The target is a head-to-tail stopper protein, or possibly one domain of it, from an unclassified Caudoviricetes phage.

Target sequence: MIETTRKCDGSCGDTSPHDSHLTDAGEAAYSISPALFDSVPVTIAAICWLGGAGAATGVINWILQNGGTATWEEGHVVPVPETVSKDSLLNTPIYETEGLYIQTLEGRMKASPGDWIIRGTEGEFYPCKPSVFERKYKNHVPQEIKEKS

Its site is mostly loops, bordered by strands and a helical stretch. A 93-residue minibinder meets it with a helix, the preceding loop and several strands.

Starting binder: GIRYVIVDVDVDVDRRVVTVTLRNVDDPNAPDRTFLKEFRSPERAENMAEQMRELRGIQVEAVPDPDDPDTIIAYYRTPDGKVLRIPIPLRRR

In silico complex, binder last:
């Protein structure tokens, strides 16, 4: 009775002797295929900040006019925190690069020169790396910051 | 601070979490440690993961955040000799 032969079903492969060793008929019964969907396109406003205080002022004014908060900070050396070894990097002055700092839902986040500043669909502001921006938004063309965008 | 190498950066888009795996440089018997940062959107998590992936393989020195002992702040040396802070503080998992 347990002669093997009959346990393997008759599912999709009448000819599949111990070929594929079809699993229990339950897998065939559970074969469900997904449907394909596209997301609805989303339009956002964004400015590419190329660095510098002058461009930062324009971006900050845009953010402030629309209910956000941001500041610009020049590059600077910061106080060295406590050190635990002679080879510690913390015995070297720490340099903080220039940044445009934007208050986001994740806290205060830094944009670097070349980053995009996005106003999301709920009116929130956040920075976005160029590589991520180009993957997610079409019609991106290298160009200067647009005042309205 | 404790010296690590960044050995992996992962993003979980559904949970909006970036996870960074650190390997202790000075103690070959120490297990790799994971730290994370949660974001409010998938895009922001992807942003940060992209930044952090540029630091894979780089040695960092980590110290606790004085205001939150479960969080570390880490620093690294660039090829031009400057010491910079990594872009996010990382919470112990």
């Amino acid at each position: 009775m347990i002669e093997t032969t009959r346990k393997c079903d008759g599912s999709c492969g009448d000819t599949s002797p111990h070929d594929s060793h079809l699993t229990d008929a339950g897998e065939a019964a559970y074969s469900i295929s997904p449907a394909l969907f596209d997301s609805v396109p989303v339009t956002i406003a964004a400015i590419c900040w190329l660095g510098g205080a002058g461009a930062a002022t324009g971006v900050i004014n845009w953010i402030l006019q629309n209910g956000g908060t941001a500041t610009w900070e020049e590059g600077h050396v910061v106080p060295v925190p406590e050190t635990v070894s002679k080879d510690s990097l913390l015995n070297t002055p720490i340099y903080e690069t220039e940044g445009l700092y934007i208050q986001t839902l994740e806290g205060r986040m830094k944009a670097s020169p070349g980053d995009w500043i996005i106003r999301g669909t709920e009116g929130e502001f956040y920075p976005c790396k160029p590589s991520v921006f180009e993957r997610k938004y079409k019609n991106h063309v290298p160009q200067e910051i647009k005042e309205k965008s | 601070g404790i010296r690590y190498v960044i050995v992996d950066v992962d993003v979980d888009v559904d949970r909006r979490v970036v996870t960074v795996t650190l390997r202790n440089v000075d103690d070959p018997n120490a297990p790799d440690r994971t730290f994370l940062k949660e974001f409010r959107s998938p895009e922001r998590a992807e942003n940060m993961a992209e930044q952090m992936r540029e630091l894979r393989g780089i040695q960092v020195e980590a110290v606790p955040d004085p205001d939150d002992p479960d969080t570390i702040i880490a620093y690294y040396r660039t090829p031009d000799g400057k010491v910079l802070r990594i872009p996010i503080p990382l919470r112990r998992r």

Every structure and binding effect described here is computed, not measured. Each round makes replacements in the template, the best design so far.

## Round 1

Q: Is the R40Y, Q51E, E54R variant predicted to bind more tightly than the starting template?

A: Yes, much more tightly, and it becomes the template. The binder's helix residue Glu51 adds a salt bridge to target Lys129, which neutral glutamine only leaned against. Loop residue Tyr40 keeps the backbone hydrogen bond to target Glu106, while Arg54 makes no lasting contact. The new charge pair plausibly helps, but is not tested alone.

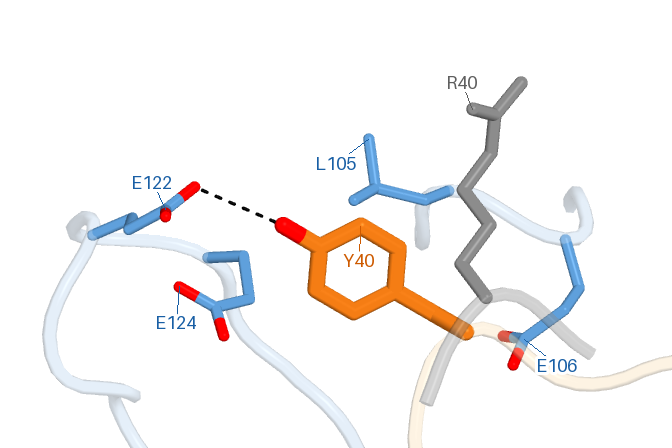
R40Y near target Leu105 and Glu106, with the old side chain gray, the new one orange and target residues blue. Throughout, dashed lines are the polar contacts of just the one model drawn; some don't hold up in repeat predictions, and the text doesn't count them.

## Round 2

Q: Is the R44N, Y75L variant a stronger predicted binder than the template?

A: No, far weaker, with no reliable placement on the target. The template's helix residue Arg44 pairs with target Glu106, and its strand residue Tyr75 rests against target Leu90 and Ile94. Shorter side chains may give up both charge pairing and nonpolar coverage.

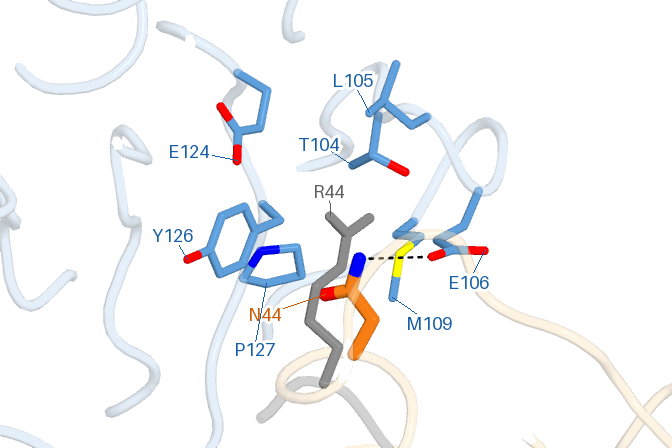
R44N beside target Glu106 and Tyr126.

## Round 3

Q: Do V17T and K37R sacrifice predicted binding strength?

A: No, strength improves, and both are kept. Binder strand position 17 stays out of contact, while position 37 goes from grazing target Glu106 to grazing target Met109. These contacts do not explain the gain.

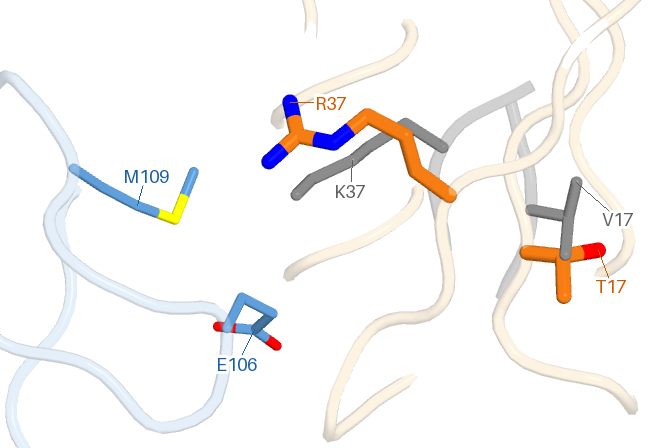
K37R and V17T, with target Glu106 and Met109.

## Round 4

Q: Do R37F, F39L and E43D make this a better binder in the model?

A: No, a much worse one, with no trustworthy pose. The template's helix residue Glu43 hydrogen-bonds to target Tyr126 and Tyr137 and pairs with Lys136. Aspartate keeps the charge but may fall short. The binder also gives up Arg37 and the Phe39 ring that lies against target Glu106.

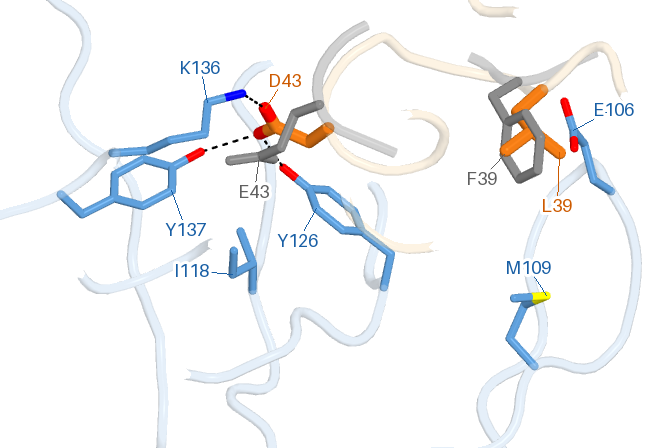
E43D and F39L near target Glu106, Tyr126, Lys136 and Tyr137.

## Round 5

Q: Is the Y40S, R77F variant a predicted upgrade or downgrade?

A: A downgrade. Binder Ser40 adds a hydrogen bond to target Glu106, and strand residue Phe77 settles against target Ser88 and Leu89, where arginine made only glancing contact. However, binder Glu61 loses its bond to the target's Leu89 backbone, and other contacts shift, perhaps offsetting those gains.

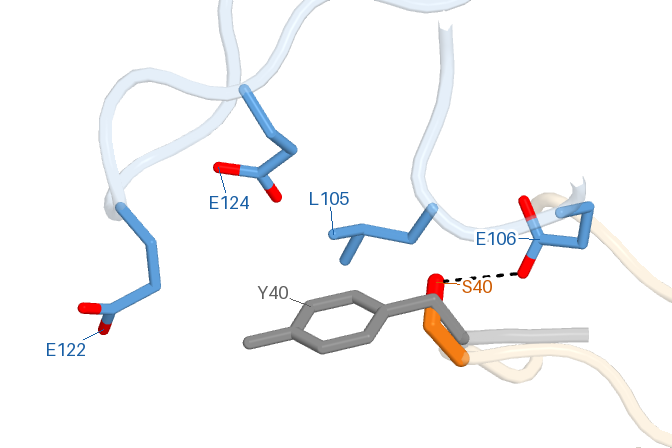
Y40S beside target Leu105 and Glu106.

## Round 6

Q: Is the Y40D, N47A variant expected to bind more tightly than the template?

A: No, far less tightly, and its placement is uncertain. The template's helix residue Asn47 hydrogen-bonds to the backbone of target Pro127 and Lys129, which alanine's side chain cannot do. Binder Asp40 may also be repelled by target Glu106.

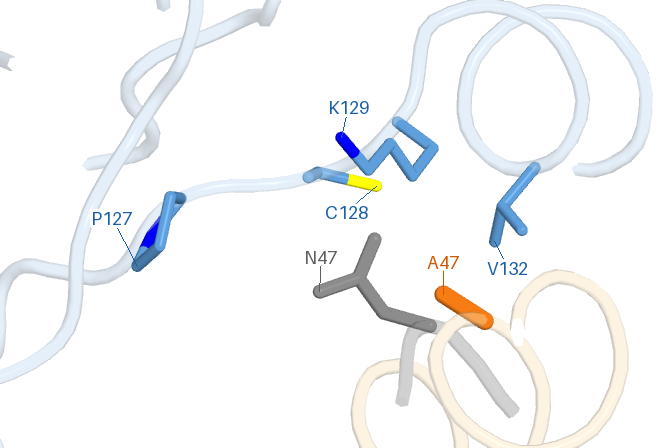
N47A, laid onto the earlier design's pose, near target Pro127, Cys128 and Lys129.

## Round 7

Q: Is the R54L, L84W variant a stronger modelled binder than the template?

A: No, far weaker. Binder strand residue Trp84 touches target Tyr95 and Thr97 just as leucine did, and helix position 54 has no lasting contact either way. The contacts leave the drop unexplained.

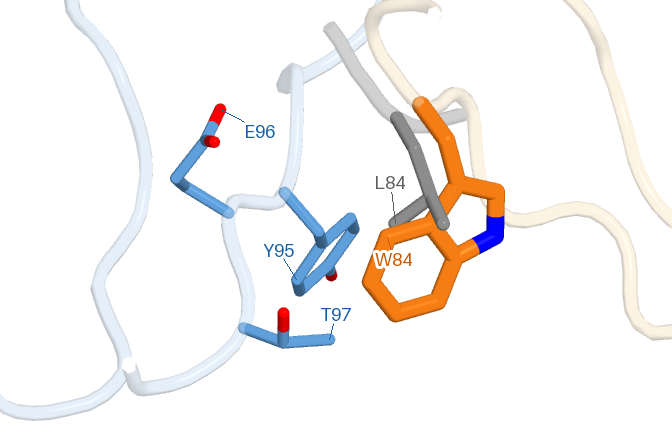
L84W beside target Tyr95 and Thr97.

## Round 8

Q: Do K82N and L84G sacrifice computed binding strength?

A: Yes, strength is sacrificed. Both binder strand positions lose contact with target Tyr95, and binder Val83 between them loses its backbone hydrogen bond to that residue. Flexible glycine may loosen this strand pairing.

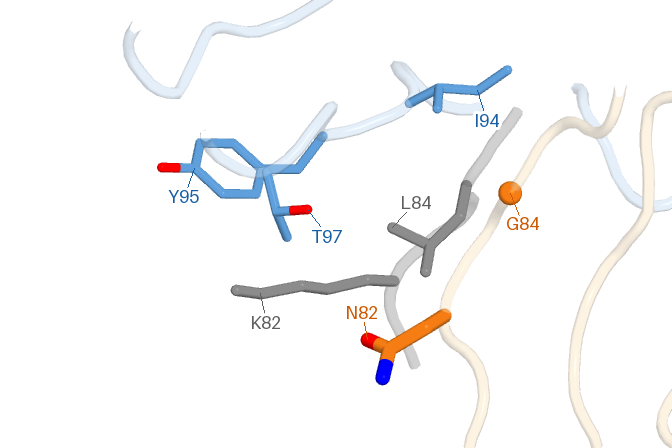
L84G and K82N near target Ile94, Tyr95 and Thr97.

## Round 9

Q: Do E43H and R77V make this a better predicted binder?

A: No, a much worse one, without a dependable pose. Histidine lacks the negative charge that binder Glu43 offers target Lys136. Binder Arg77 only brushes the target, so position 43 is the likelier cause.

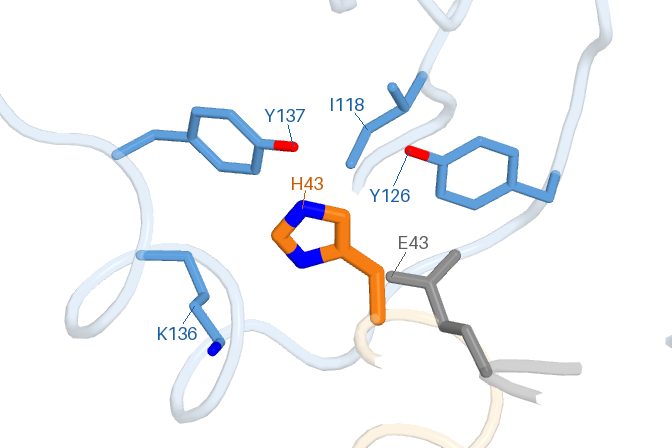
E43H among target Tyr126, Lys136 and Tyr137.

## Round 10

Q: For predicted binding, is the F39K, E61D, R85H variant an upgrade or a downgrade?

A: A large downgrade, with no convincing placement. The template's strand residue Glu61 hydrogen-bonds to target Ser88 and Leu89, and its Arg85 forms a salt bridge with target Glu96. Aspartate has less reach, histidine is mostly uncharged, and Lys39 removes an aromatic contact, so any of them could contribute.

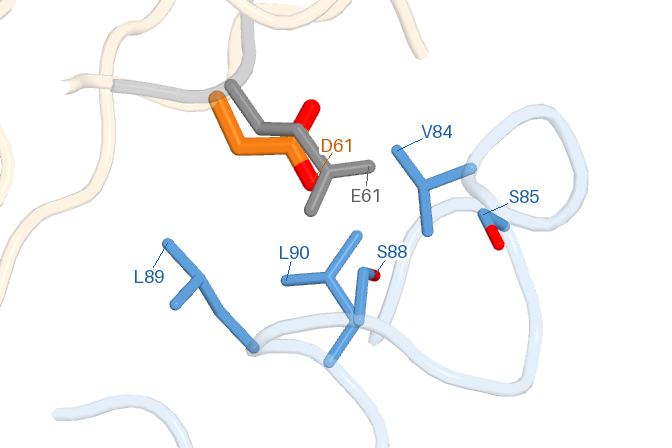
E61D, laid onto the earlier design's pose, near target Ser88 and Leu89.

## Round 11

Q: Should the E46Q, V83S variant bind more tightly than the template, according to the model?

A: No, much less tightly, and its pose is unresolved. The template's Val83 nestles against target Leu89 and Ile94, a greasy patch that small, polar serine probably covers poorly. Its helix residue Glu46, also replaced, only skims target Val132.

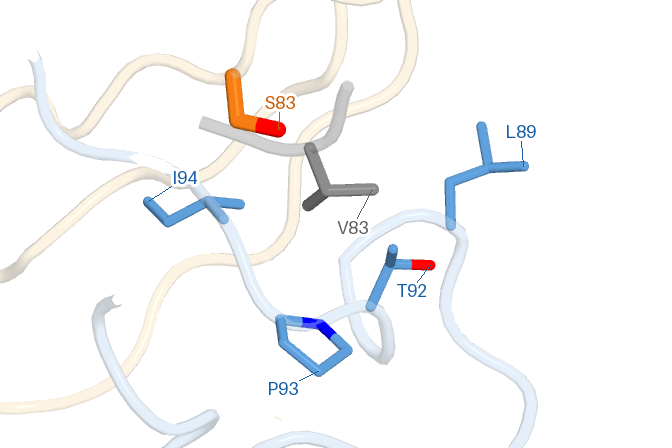
V83S beside target Leu89 and Ile94.

## Round 12

Q: Is the F35Y, P42A variant a stronger predicted binder than the template?

A: Yes, stronger, and it becomes the template. Neither binder position, 35 in a strand or 42 in the helix, holds a contact before or after. The benefit may come indirectly through the binder's own fold.

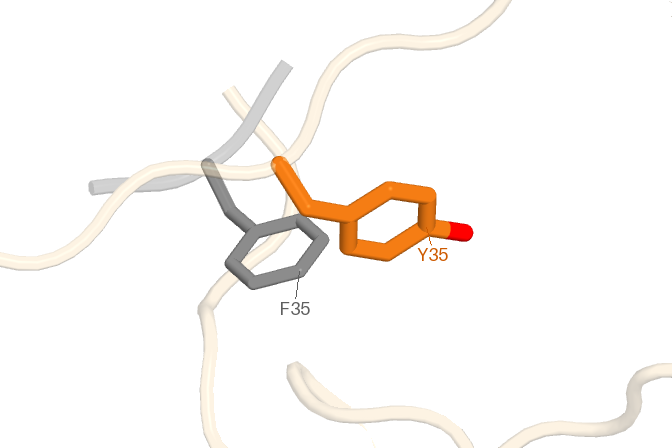
F35Y, with no target residue close enough to be drawn.

## Round 13

Q: Do N47Q, E61N and R77T sacrifice modelled binding strength?

A: Yes, a great deal, and no reliable pose emerges. Glutamine keeps the amide of binder Asn47 but may overshoot the target backbone. Binder Glu61 and Arg77 both hydrogen-bond to target Ser88 in this template, and their shorter replacements may not reach it.

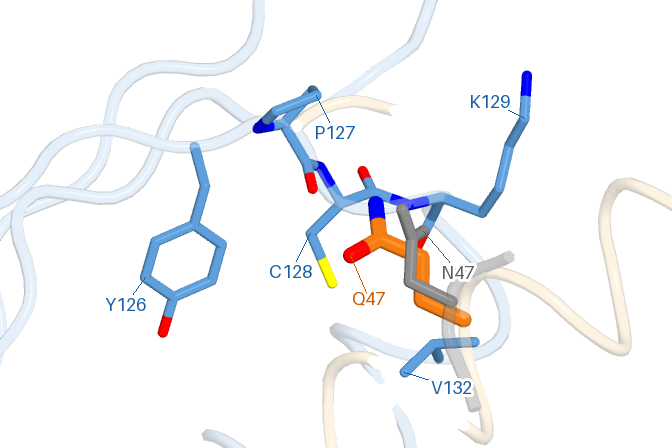
N47Q, laid onto the earlier design's pose, near target Pro127, Cys128 and Lys129.

## Round 14

Q: Do N47V and E50N make this a better binder by prediction?

A: No, a far worse one, with uncertain placement. Valine cannot supply the side-chain hydrogen bonds of binder Asn47. One helical turn along, asparagine may be too short to replace Glu50's bond to target Ser131.

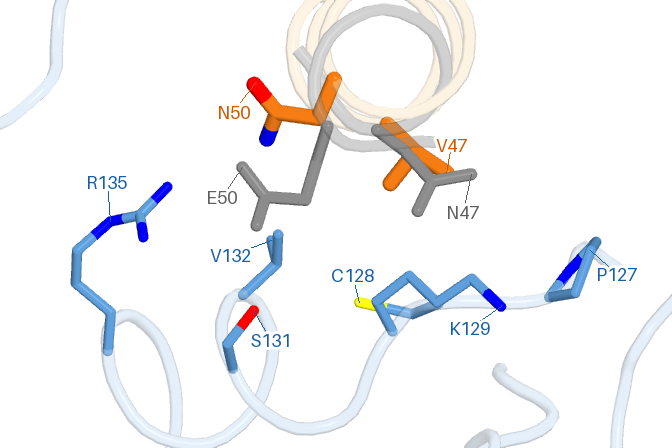
N47V and E50N near target Pro127, Lys129, Ser131 and Val132.

## Round 15

Q: Is the E43S, E61D variant a computed upgrade or downgrade?

A: A large downgrade, lacking a credible pose. Both binder glutamates give way to shorter side chains, which may miss target Tyr126 and Tyr137 from position 43 and Ser88 from position 61.

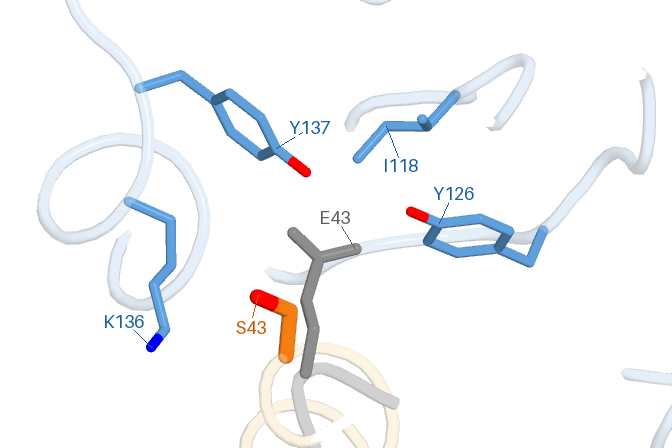
E43S among target Tyr126, Lys136 and Tyr137.

## Round 16

Q: Is the R44N, R54L, V83W variant predicted to bind more tightly than the template?

A: No, far less tightly. Binder Trp83 adds contact with target Ser88 and a hydrogen bond to Thr92. But binder Asn44 trades the salt bridge with target Glu106 for a hydrogen bond, Leu54 loses arginine's faint contacts, and Glu51 loses its bridge to target Lys129. The lost charge pairs may outweigh the added surface.

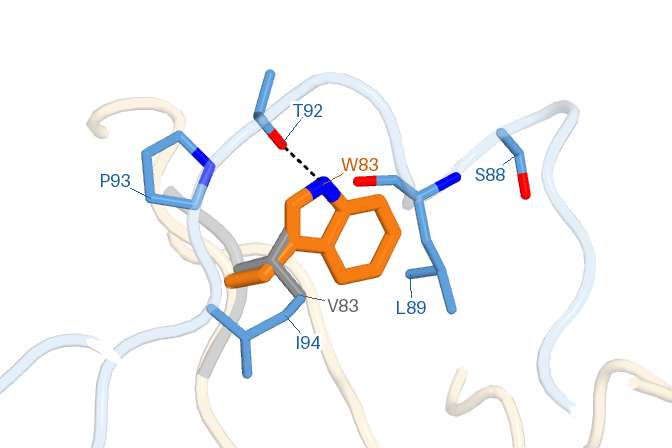
V83W near target Ser88, Leu89, Thr92 and Ile94.

## Round 17

Q: Is the R37E, Y40R, N47L variant expected to be a stronger binder than the template?

A: No, much weaker, and it cannot be placed with confidence. The template's Arg37 now hydrogen-bonds to the backbone of target Glu106, where another glutamate is probably unwelcome. Binder Leu47 cannot make asparagine's side-chain bonds, while Arg40 restores the starting residue.

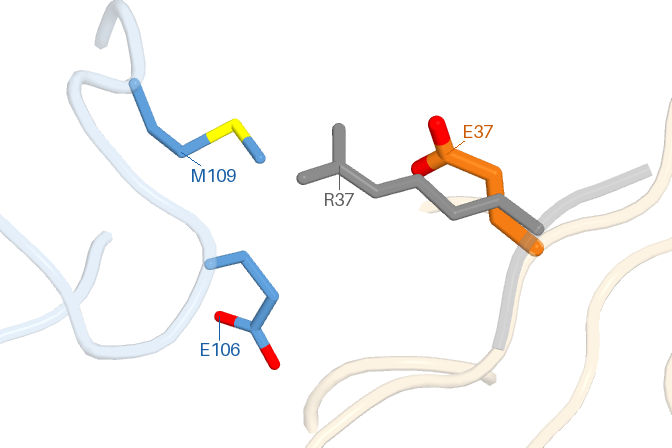
R37E, laid onto the earlier design's pose, near target Glu106 and Met109.

## Round 18

Q: Do E46S, R77L and L84A sacrifice predicted binding strength?

A: Yes, heavily, leaving no dependable pose. In this template, binder Glu46 pairs with target Lys136 and Arg77 bonds to the target's Ser88 backbone. Neither new side chain can do the same, and Ala84 shrinks an already light contact.

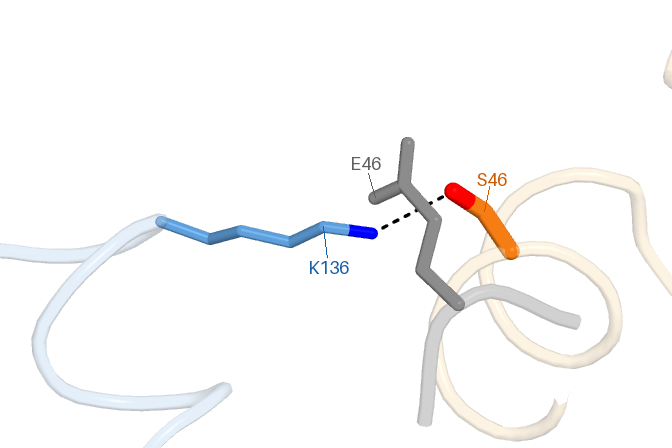
E46S beside target Lys136.

## What this target wants

The best design comes from round 12 and is predicted to bind far better than the start. It carries V17T, F35Y, K37R, R40Y, P42A, Q51E and E54R.

Final binder: GIRYVIVDVDVDVDRRTVTVTLRNVDDPNAPDRTYLREFYSAERAENMAEEMRRLRGIQVEAVPDPDDPDTIIAYYRTPDGKVLRIPIPLRRR

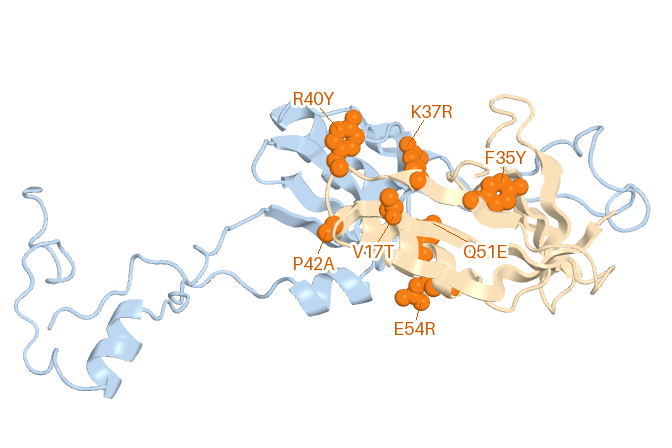
The final complex, with the target pale blue, the binder pale orange and side chains that differ from the start as orange spheres.

Because replacements always come in groups, individual preferences are inferences. On the binder's helix, the predictions favor Glu43 for target Tyr126 and Tyr137, and Asn47 for the backbone of target Pro127 and Lys129. Glutamates at binder positions 46, 50 and 51 meet target Lys136, Ser131 and Lys129, respectively. Around target Glu106, the model favors binder arginines at 37 and 44 and aromatic rings at 39 and 40.

On the binder's strands, the predictions favor nonpolar Tyr75 and Val83 against target Leu89 and Ile94, with backbone pairing to target Tyr95. Long polar side chains complete the interface: binder Glu61 and Arg77 reach target Ser88, and Arg85 pairs with target Glu96.

The predictions argue against replacing binder Glu43 or Asn47, shortening Glu61, breaking charge pairs, or putting acids near target Glu106. Variants with tryptophan at binder position 83 or 84, or leucine at 54, also fare poorly in the model, even where they gain contacts.